# A nanobody against a bacterial PTS EIIA domain

A methionine, a flexible and water-avoiding residue, sits on a target helix at the centre of this site. Leucines and isoleucines lie nearby, and charged residues line the edges. The target is a bacterial PTS EIIA type-4 domain-containing protein, possibly just one domain of it, and the binder is a nanobody.

Target sequence: MVTGGLVVTHGKLGEVLVHEVEHLIGRQDSFKSLSTLGMSAGEITEKVHNLIGNDQYIVFTDTPGTSPTIRSYAAIQNDQAVVSGVNIGMLLSFIMNRETIDFRELTERMVRDGRRCVEVKWSRNQQEI

Starting nanobody: QVQLVESGGGLVQPGGRLRLSCAASGFTGPINWMQWYRQSPGTERELVAAIIGKIGFTDYGDSVKGRFTISRDNAKTTVYLEMNSLKPEDTATYYCSAYADRKRYWGRGTQVTVSS

A model of the two together, with the target as the first chain:
């Protein structure tokens, strides 16, 4: 059994993220997106619940406190989690590890990997010598 | 036939170095990513390192970060694990893994023993 992934965002961001991940590493089962555009709060919660069912799932969202995040949290049950702040690094970590790492460790690892992919580099003119 | 063949294991002193190789052959399509895992008797298999060759994305287990480096030869389907500052707790069988065509493949493993 492999942990499923559902990327829930306002607009098309989730769709694009899933597409780009699959472009990089090939098509993946149980890896979907949902746009919340045009949906009420209740519709979002219901749709997320229907898409993930009773299966082990991680719901990825854009940022904490947004409608996708709040309404997805309302939809989850046992063996399901919401992880906000989605980026490509997080999704790659999720896919590569979901078959070999248990659910809680997977969530911790992909959060660390997602954060690791956020960095700043200054121009050569601003680097300390 | 799809094969993953690890090599480069052996006995080394604490603080030493080893380089493992994993030669992949027989794949008809692209290898989506490759990983190194390790396992000691009585423990669960543990992720050591991962690489997505297409973009050079790498990832490491917490216990080896900063000491081990995964890389690959783009001209050949060979992945390497450079292991520096080896500790007794790095003693394990090291397995190469490849994900391709929606399937995960495993090598037979190579033994690394770090002892004083």
């Amino acid at each position: 059994m492999v942990t499923g992934g559902l990327v829930v965002t306002h607009g098309k961001l989730g769709e694009v993220l899933v597409h780009e991940v699959e472009h990089l590493i090939g098509r993946q089962d149980s890896f979907k997106s949902l746009s919340t555009l045009g949906m009420s709060a209740g519709e979002i919660t219901e749709k997320v619940h229907n898409l993930i069912g009773n299966d082990q799932y991680i719901v990825f969202t854009d940022t904490p406190g947004t409608s996708p995040t709040i309404r997805s949290y309302a939809a989850i049950q046992n063996d399901q989690a919401v992880v906000s702040g989605v980026n490509i690094g997080m999704l790659l970590s999720f896919i590569m590890n979901r078959e070999t790492i248990d659910f809680r460790e997977l969530t911790e690892r992909m959060v660390r990997d997602g954060r690791r992919c956020v960095e700043v580099k200054w121009s050569r003119n601003q680097q300390e010598i | 036939q799809v094969q993953l063949v690890e090599s480069g294991g052996g006995l080394v002193q604490p603080g030493g170095r080893l380089r493992l190789s994993c030669a992949a052959s027989g794949f008809t399509g692209p290898i989506n990513w490759m990983q190194w895992y390790r396992q000691s008797p009585g423990t669960e298999r543990e992720l050591v390192a991962a690489i997505i060759g297409k973009i050079g994305f790498t990832d490491y287990g917490d216990s080896v970060k900063g000491r081990f480096t995964i890389s690959r030869d783009n001209a050949k389907t060979t992945v390497y694990l450079e292991m520096n500052s080896l500790k007794p707790e790095d003693t394990a069988t090291y397995y190469c893994s490849a994900y391709a065509d929606r399937k995960r493949y495993w090598g037979r493993g190579t033994q690394v023993t770090v002892s004083s």

Every structure and outcome here is a computed prediction, with no binding measurement behind it. Residues are numbered sequentially along each chain, not by an antibody scheme. Each candidate is built on the current lead and compared with it, beginning with the starting nanobody.

## 1. Ala50→Tyr/Lys54→Gln

With Ala50→Tyr/Lys54→Gln, the modelled interface deteriorates sharply. In the lead's CDR2 loop, Ala50 rests against target Met96, and Lys54 hydrogen-bonds to the backbone of target His23. The candidate has no reliable placement, so its contacts are unknown. Tyrosine may crowd the methionine, but the two mutations cannot be judged separately.

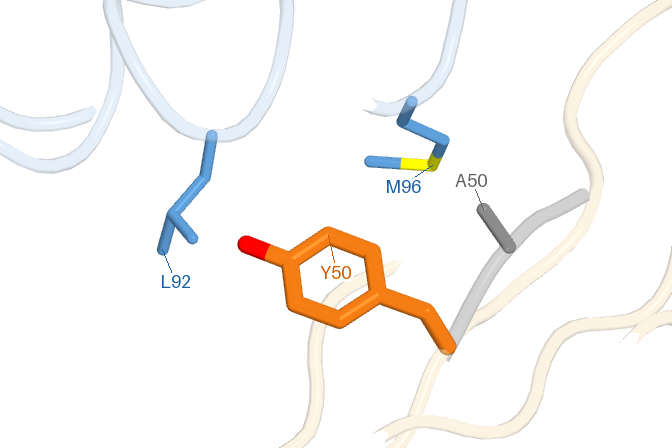
Ala50→Tyr near target Leu92 and Met96, with the old side chain gray, the new one orange and target residues blue. Dashes in these pictures mark polar contacts in a single prediction; a bond that most other predictions lack is treated as absent in the text.

## 2. Trp33→Phe

Trp33→Phe is predicted to be severely damaging. The CDR1 tryptophan covers a hydrophobic patch of target Ile25, Ile95 and Met96. Phenylalanine is also aromatic but smaller, and no dependable binding arrangement is predicted for it. Among these particular neighbours, the larger ring system may be needed to fill the space.

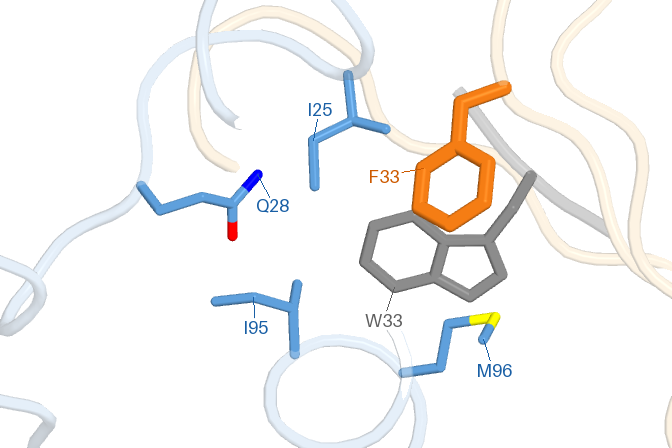
Trp33→Phe beside target Ile25, Gln28, Ile95 and Met96.

## 3. Lys54→Gln/Thr58→Tyr

The predicted effect of Lys54→Gln/Thr58→Tyr is strongly negative, leaving the nanobody's position uncertain. In the lead, Lys54 bonds to target His23, while Thr58 hydrogen-bonds through its own backbone to target Arg116. Tyrosine could in principle keep a backbone bond, so that contact alone does not explain the result. Gln54 also appears in candidate 1, but never by itself.

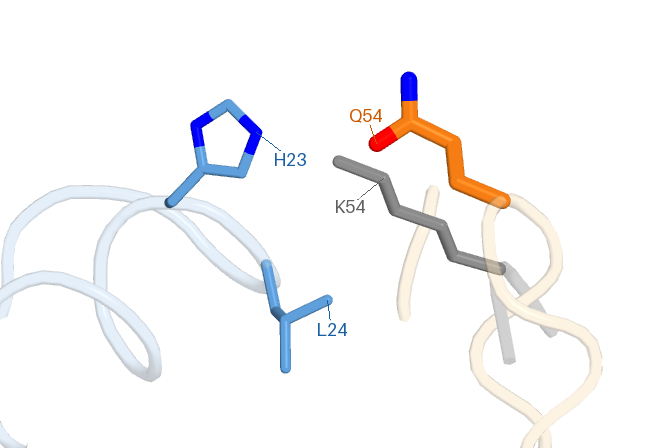
Lys54→Gln beside target His23 and Leu24.

## 4. Asp59→Ser/Tyr99→Ile

Asp59→Ser/Tyr99→Ile makes the modelled interface much worse, and no trustworthy complex emerges. Binder Asp59 forms salt bridges with target Arg109 and Arg116, despite lying near the like-charged target Asp113. Binder Tyr99, in CDR3, only grazes target Gln28 and Glu99. Losing the negative charge is a plausible cause, although the tyrosine could matter too.

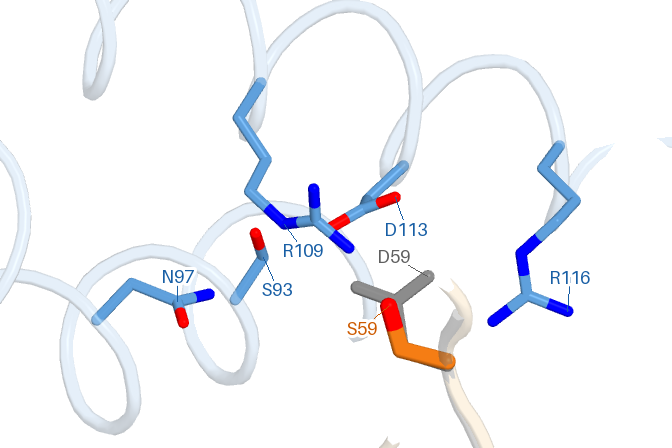
Asp59→Ser, with the variant laid onto the earlier design's pose, near target Asn97, Arg109, Asp113 and Arg116.

## 5. Phe57→Ile/Thr58→Met

For Phe57→Ile/Thr58→Met, the prediction is heavily negative. The ring of binder Phe57 lies across target Gly89, Leu92, Met96 and Cys117, next to the backbone bond from binder Thr58 to target Arg116. A branched isoleucine may not replace that broad, flat surface. Without a credible pose, the methionine's share remains unknown.

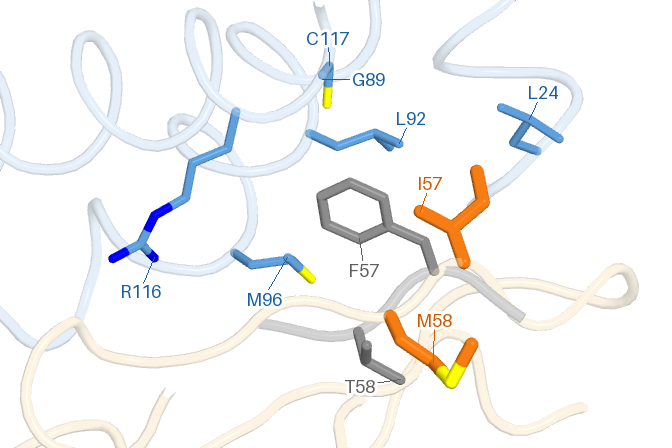
Phe57→Ile/Thr58→Met near target Gly89, Leu92, Met96, Arg116 and Cys117.

## 6. Trp33→Met/Ala50→Val

Trp33→Met/Ala50→Val is predicted to be highly damaging, with no settled position on the target. Both original residues touch target Met96, and Trp33 also reaches target Ile25 and Ile95. The replacements are hydrophobic, but one removes an aromatic surface and the other adds bulk. Shape may therefore matter as much as hydrophobicity.

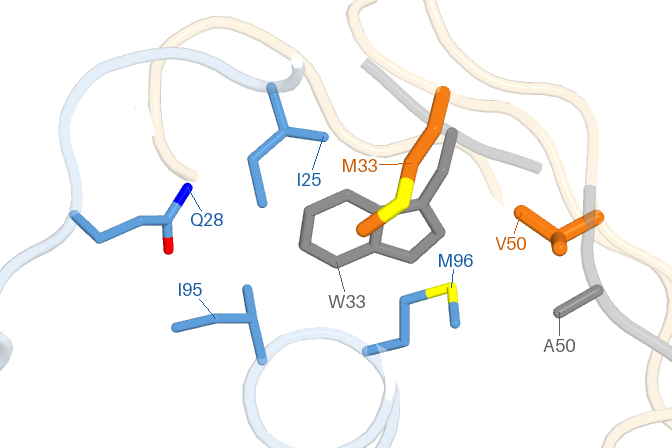
Trp33→Met/Ala50→Val around target Ile25, Gln28, Ile95 and Met96.

## 7. Ile52→Thr/Arg102→Asp

After Ile52→Thr/Arg102→Asp, the modelled interface deteriorates greatly and the pose is unreliable. Binder Ile52 nestles against target Ile25, Leu92 and Met96, an unpromising place for a hydroxyl. Binder Arg102 lies along target Arg27, despite their like charges, and pairs with target Asp29, which an aspartate would repel. Either mutation could be responsible.

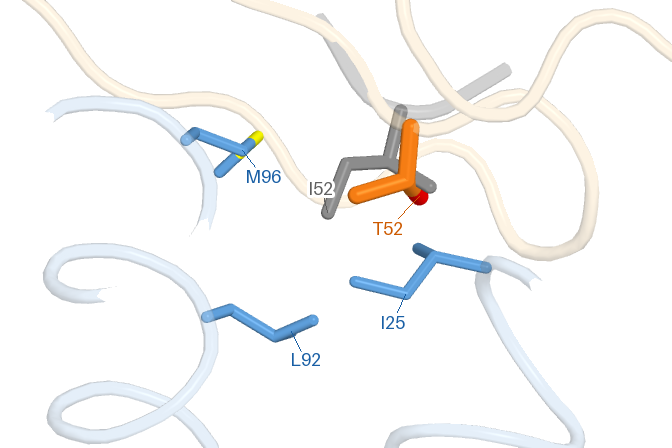
Ile52→Thr beside target Ile25, Leu92 and Met96.

## 8. Trp33→Glu/Tyr99→His

Trp33→Glu/Tyr99→His has a large negative predicted effect, and the nanobody cannot be placed with confidence. Glutamate would bring a charge to the patch of target Ile25, Ile95 and Met96, where shedding water is costly. That seems a likelier cause than replacing binder Tyr99, which merely brushes the target, but the pairing leaves this unproven.

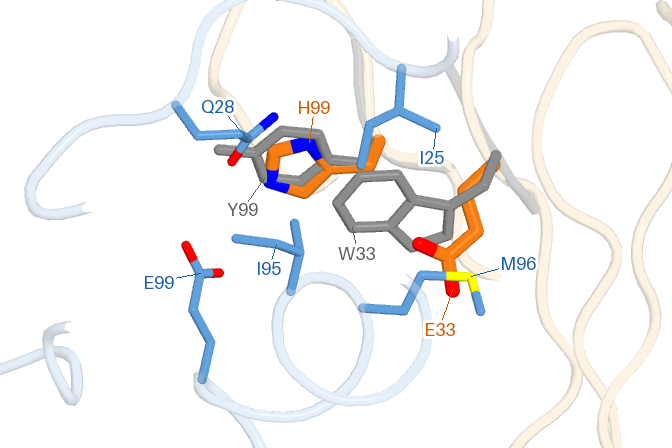
Trp33→Glu/Tyr99→His, with the variant laid onto the earlier design's pose, near target Ile25, Gln28, Ile95, Met96 and Glu99.

## 9. Ala50→Gly

Ala50→Gly is predicted to be advantageous, and the candidate becomes the current lead. Removing the methyl group leaves little contact with target Met96. Elsewhere, binder Leu47 now meets target Ile101, binder Asp59 hydrogen-bonds to target Asn97, and binder Lys65 no longer sits near the like-charged target Arg116. The extra room may let the surfaces settle together, consistent with the poor results of candidates carrying tyrosine or valine here.

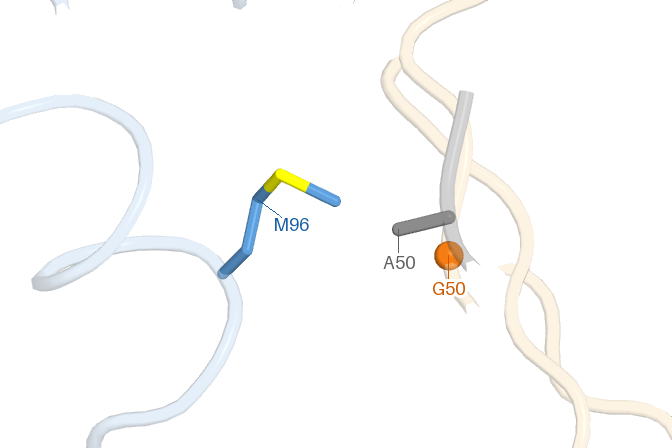
Ala50→Gly beside target Met96.

## 10. Asn32→His/Trp33→Phe

With Asn32→His/Trp33→Phe, the modelled interface improves, and both mutations join the lead. His32 gives up the asparagine's hydrogen bond to the backbone of target Ile25 but lies against both Ile25 and Gly26. Phe33 keeps target Ile25 and Met96 while losing Ile95. Binder Tyr99 gains a hydrogen bond to target Gln28, although binder Lys65 again approaches target Arg116.

The same phenylalanine is damaging in candidate 2. Its effect appears to depend on context, here supplied by Gly50, His32 or both.

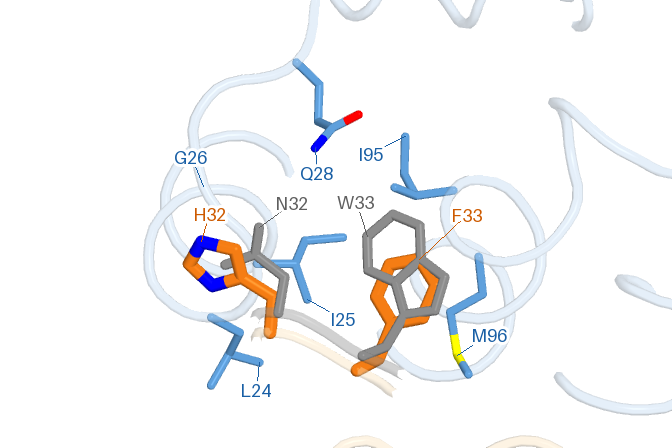
Asn32→His/Trp33→Phe near target Leu24, Ile25, Gly26, Ile95 and Met96.

## 11. Arg102→Lys/Arg104→Ser

The predicted effect of Arg102→Lys/Arg104→Ser is markedly negative. Lys102 still leans on target Arg27 and makes a salt bridge with target Asp29. The visible losses are at binder position 104, where arginine hydrogen-bonds to the backbone of target Met96, pairs with target Glu99 and rests on target Thr100. Short, neutral serine scarcely reaches Glu99, making it the likelier cause.

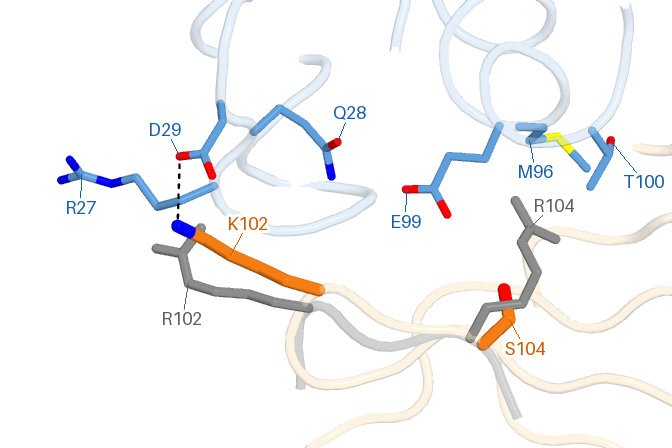
Arg102→Lys/Arg104→Ser near target Arg27, Asp29, Met96, Glu99 and Thr100.

## 12. Phe33→Val/Arg104→Ser

Phe33→Val/Arg104→Ser is predicted to do major damage, and the nanobody shifts on the target. Val33 keeps target Met96 but loses Ile25, while Ser104 again forfeits the arginine's interactions. Binder Gln35 loses its hydrogen bonds to target Met96 and Asn97, as does binder Tyr37 to target Thr100. New contacts, from binder Tyr99 to target Ile25 and Met96 and from binder Lys65 to target Glu119, apparently do not compensate.

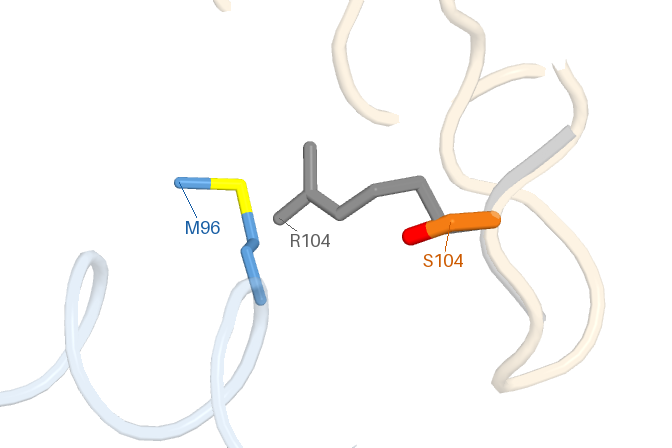
Arg104→Ser near target Met96, with the old binder laid onto the new pose.

## 13. His32→Gly/Gly53→Met

For His32→Gly/Gly53→Met, the predicted effect is positive, and the lead takes on both mutations. Gly32 only skims target Leu24 and Ile25, and binder position 53 has no stable target contact before or after. Binder Tyr99 now reaches target Ile25, and binder Lys65 leaves target Arg116, while binder Leu47 loses a contact with target Arg109. Removing histidine may make room for the tyrosine, but neither mutation can take the credit alone.

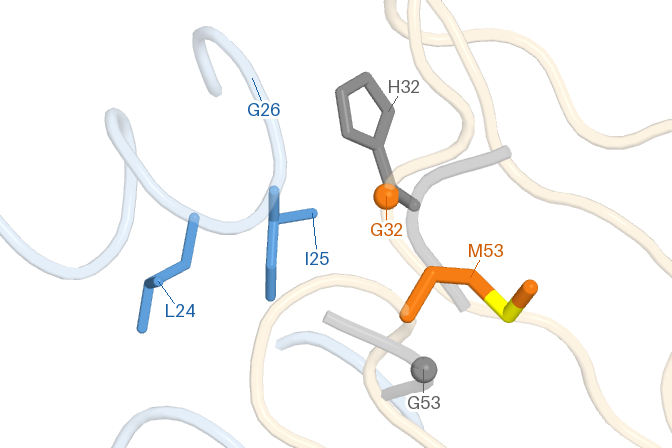
His32→Gly/Gly53→Met near target Leu24, Ile25 and Gly26.

## 14. Phe33→Leu/Arg102→Phe

Under Phe33→Leu/Arg102→Phe, the modelled interface deteriorates substantially. Leu33 still touches target Ile25 and Met96. Phe102 stays against target Arg27 but cannot make the salt bridge with target Asp29. Hydrogen bonds from binder Tyr37 to target Thr100 and from binder Arg104 to the target Met96 backbone also disappear. The lost charge, a subtly altered fit at position 33, or both may be responsible.

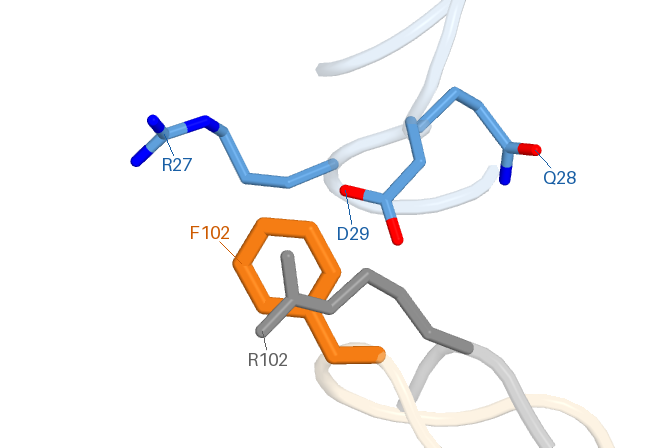
Arg102→Phe beside target Arg27, Gln28 and Asp29.

## 15. Asp101→Asn

Asp101→Asn is predicted to be tolerated, with essentially no change, so the lead stays as it is. Neither side chain at this CDR3 position makes a lasting contact with the target, which probably explains why removing the charge matters so little.

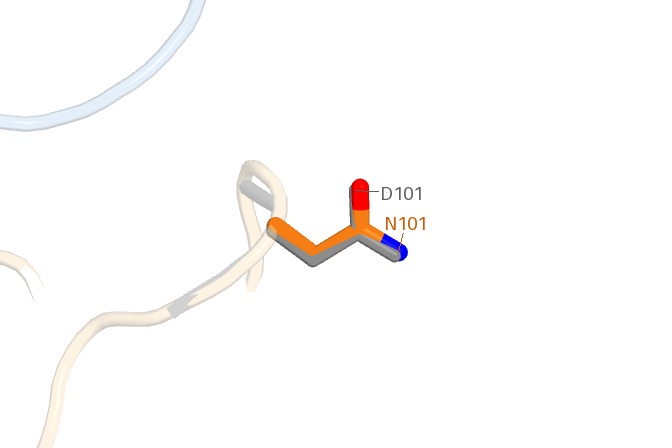
Asp101→Asn, with no target residue close enough to be drawn.

## 16. Lys54→Tyr/Arg102→Gly

Lys54→Tyr/Arg102→Gly is predicted to be very damaging. Tyr54 keeps contact with target Leu24 but drops the hydrogen bond to the target His23 backbone. Gly102 loses both target Arg27 and the salt bridge with target Asp29. Each mutation also removes a positive charge, and their contributions cannot be separated.

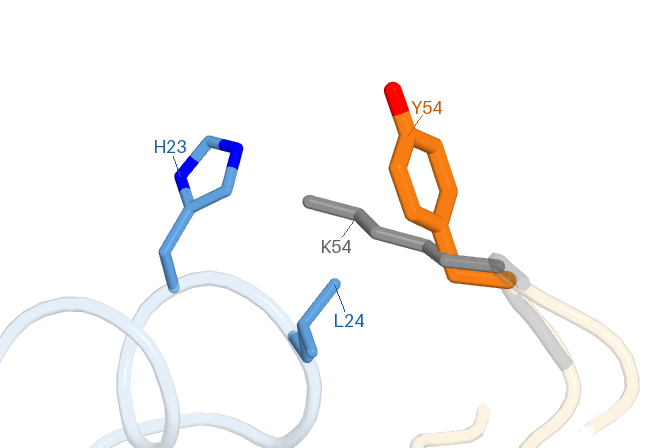
Lys54→Tyr beside target His23 and Leu24.

## 17. Lys54→Arg/Ala100→Ser

Lys54→Arg/Ala100→Ser has a roughly neutral predicted effect and is not carried forward. Arg54 stays against target Leu24 without the hydrogen bond to target His23, while binder position 100 has no persistent contact in either form. That bond thus seems dispensable, at least when a long, positive side chain remains.

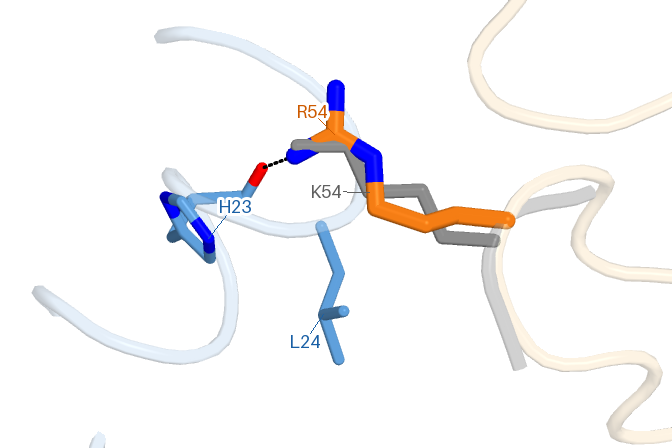
Lys54→Arg beside target His23 and Leu24.

## The resulting design

The best design is candidate 13, which differs from the start by Asn32→Gly/Trp33→Phe/Ala50→Gly/Gly53→Met. Its interface is modelled with confidence and is predicted to be far better than the original.

Final nanobody: QVQLVESGGGLVQPGGRLRLSCAASGFTGPIGFMQWYRQSPGTERELVAGIIMKIGFTDYGDSVKGRFTISRDNAKTTVYLEMNSLKPEDTATYYCSAYADRKRYWGRGTQVTVSS

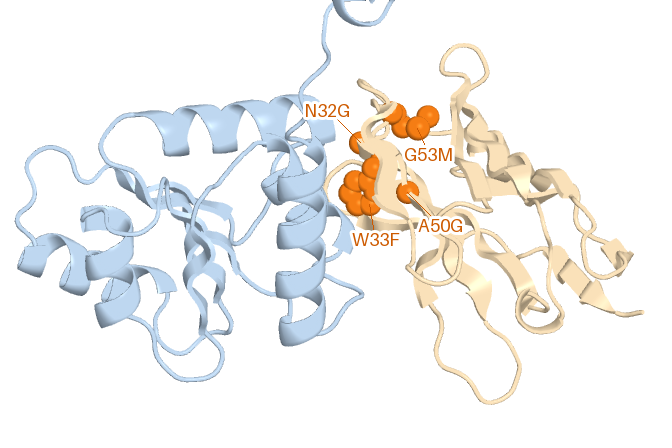
The whole final complex, with the target pale blue, the binder pale orange and side chains that differ from the start as orange spheres.

## What the predictions favor

The predictions favor a hydrophobic core fitted around target Met96, Ile25 and Leu92, supplied by binder Phe33, Ile52 and Phe57, with Ile55 on target Leu24. They favor an aromatic ring at binder position 33, though phenylalanine succeeds only once its surroundings change. Glycine suits binder position 50 and accompanies a gain at 32, where binder Tyr99 then reaches target Ile25 as well as Gln28.

Around this core, the favored design has matched polar partners. Binder Gln35 and Arg104 bond to the target Met96 backbone, and binder Tyr37 bonds to target Thr100. Binder Arg102 and Arg104 pair with target Asp29 and Glu99, while binder Asp59 and Asp62 pair with target Arg109 and Arg112. The backbone of binder Thr58 and Tyr60 engages target Arg116 and Arg109. Lysine or arginine appears acceptable at binder position 54.

The predictions argue against adding bulk at binder position 50, putting polar or charged groups into the core, replacing the ring at 57, or removing the charges at 59, 102 and 104. These warnings come from paired mutations, so each is an inference.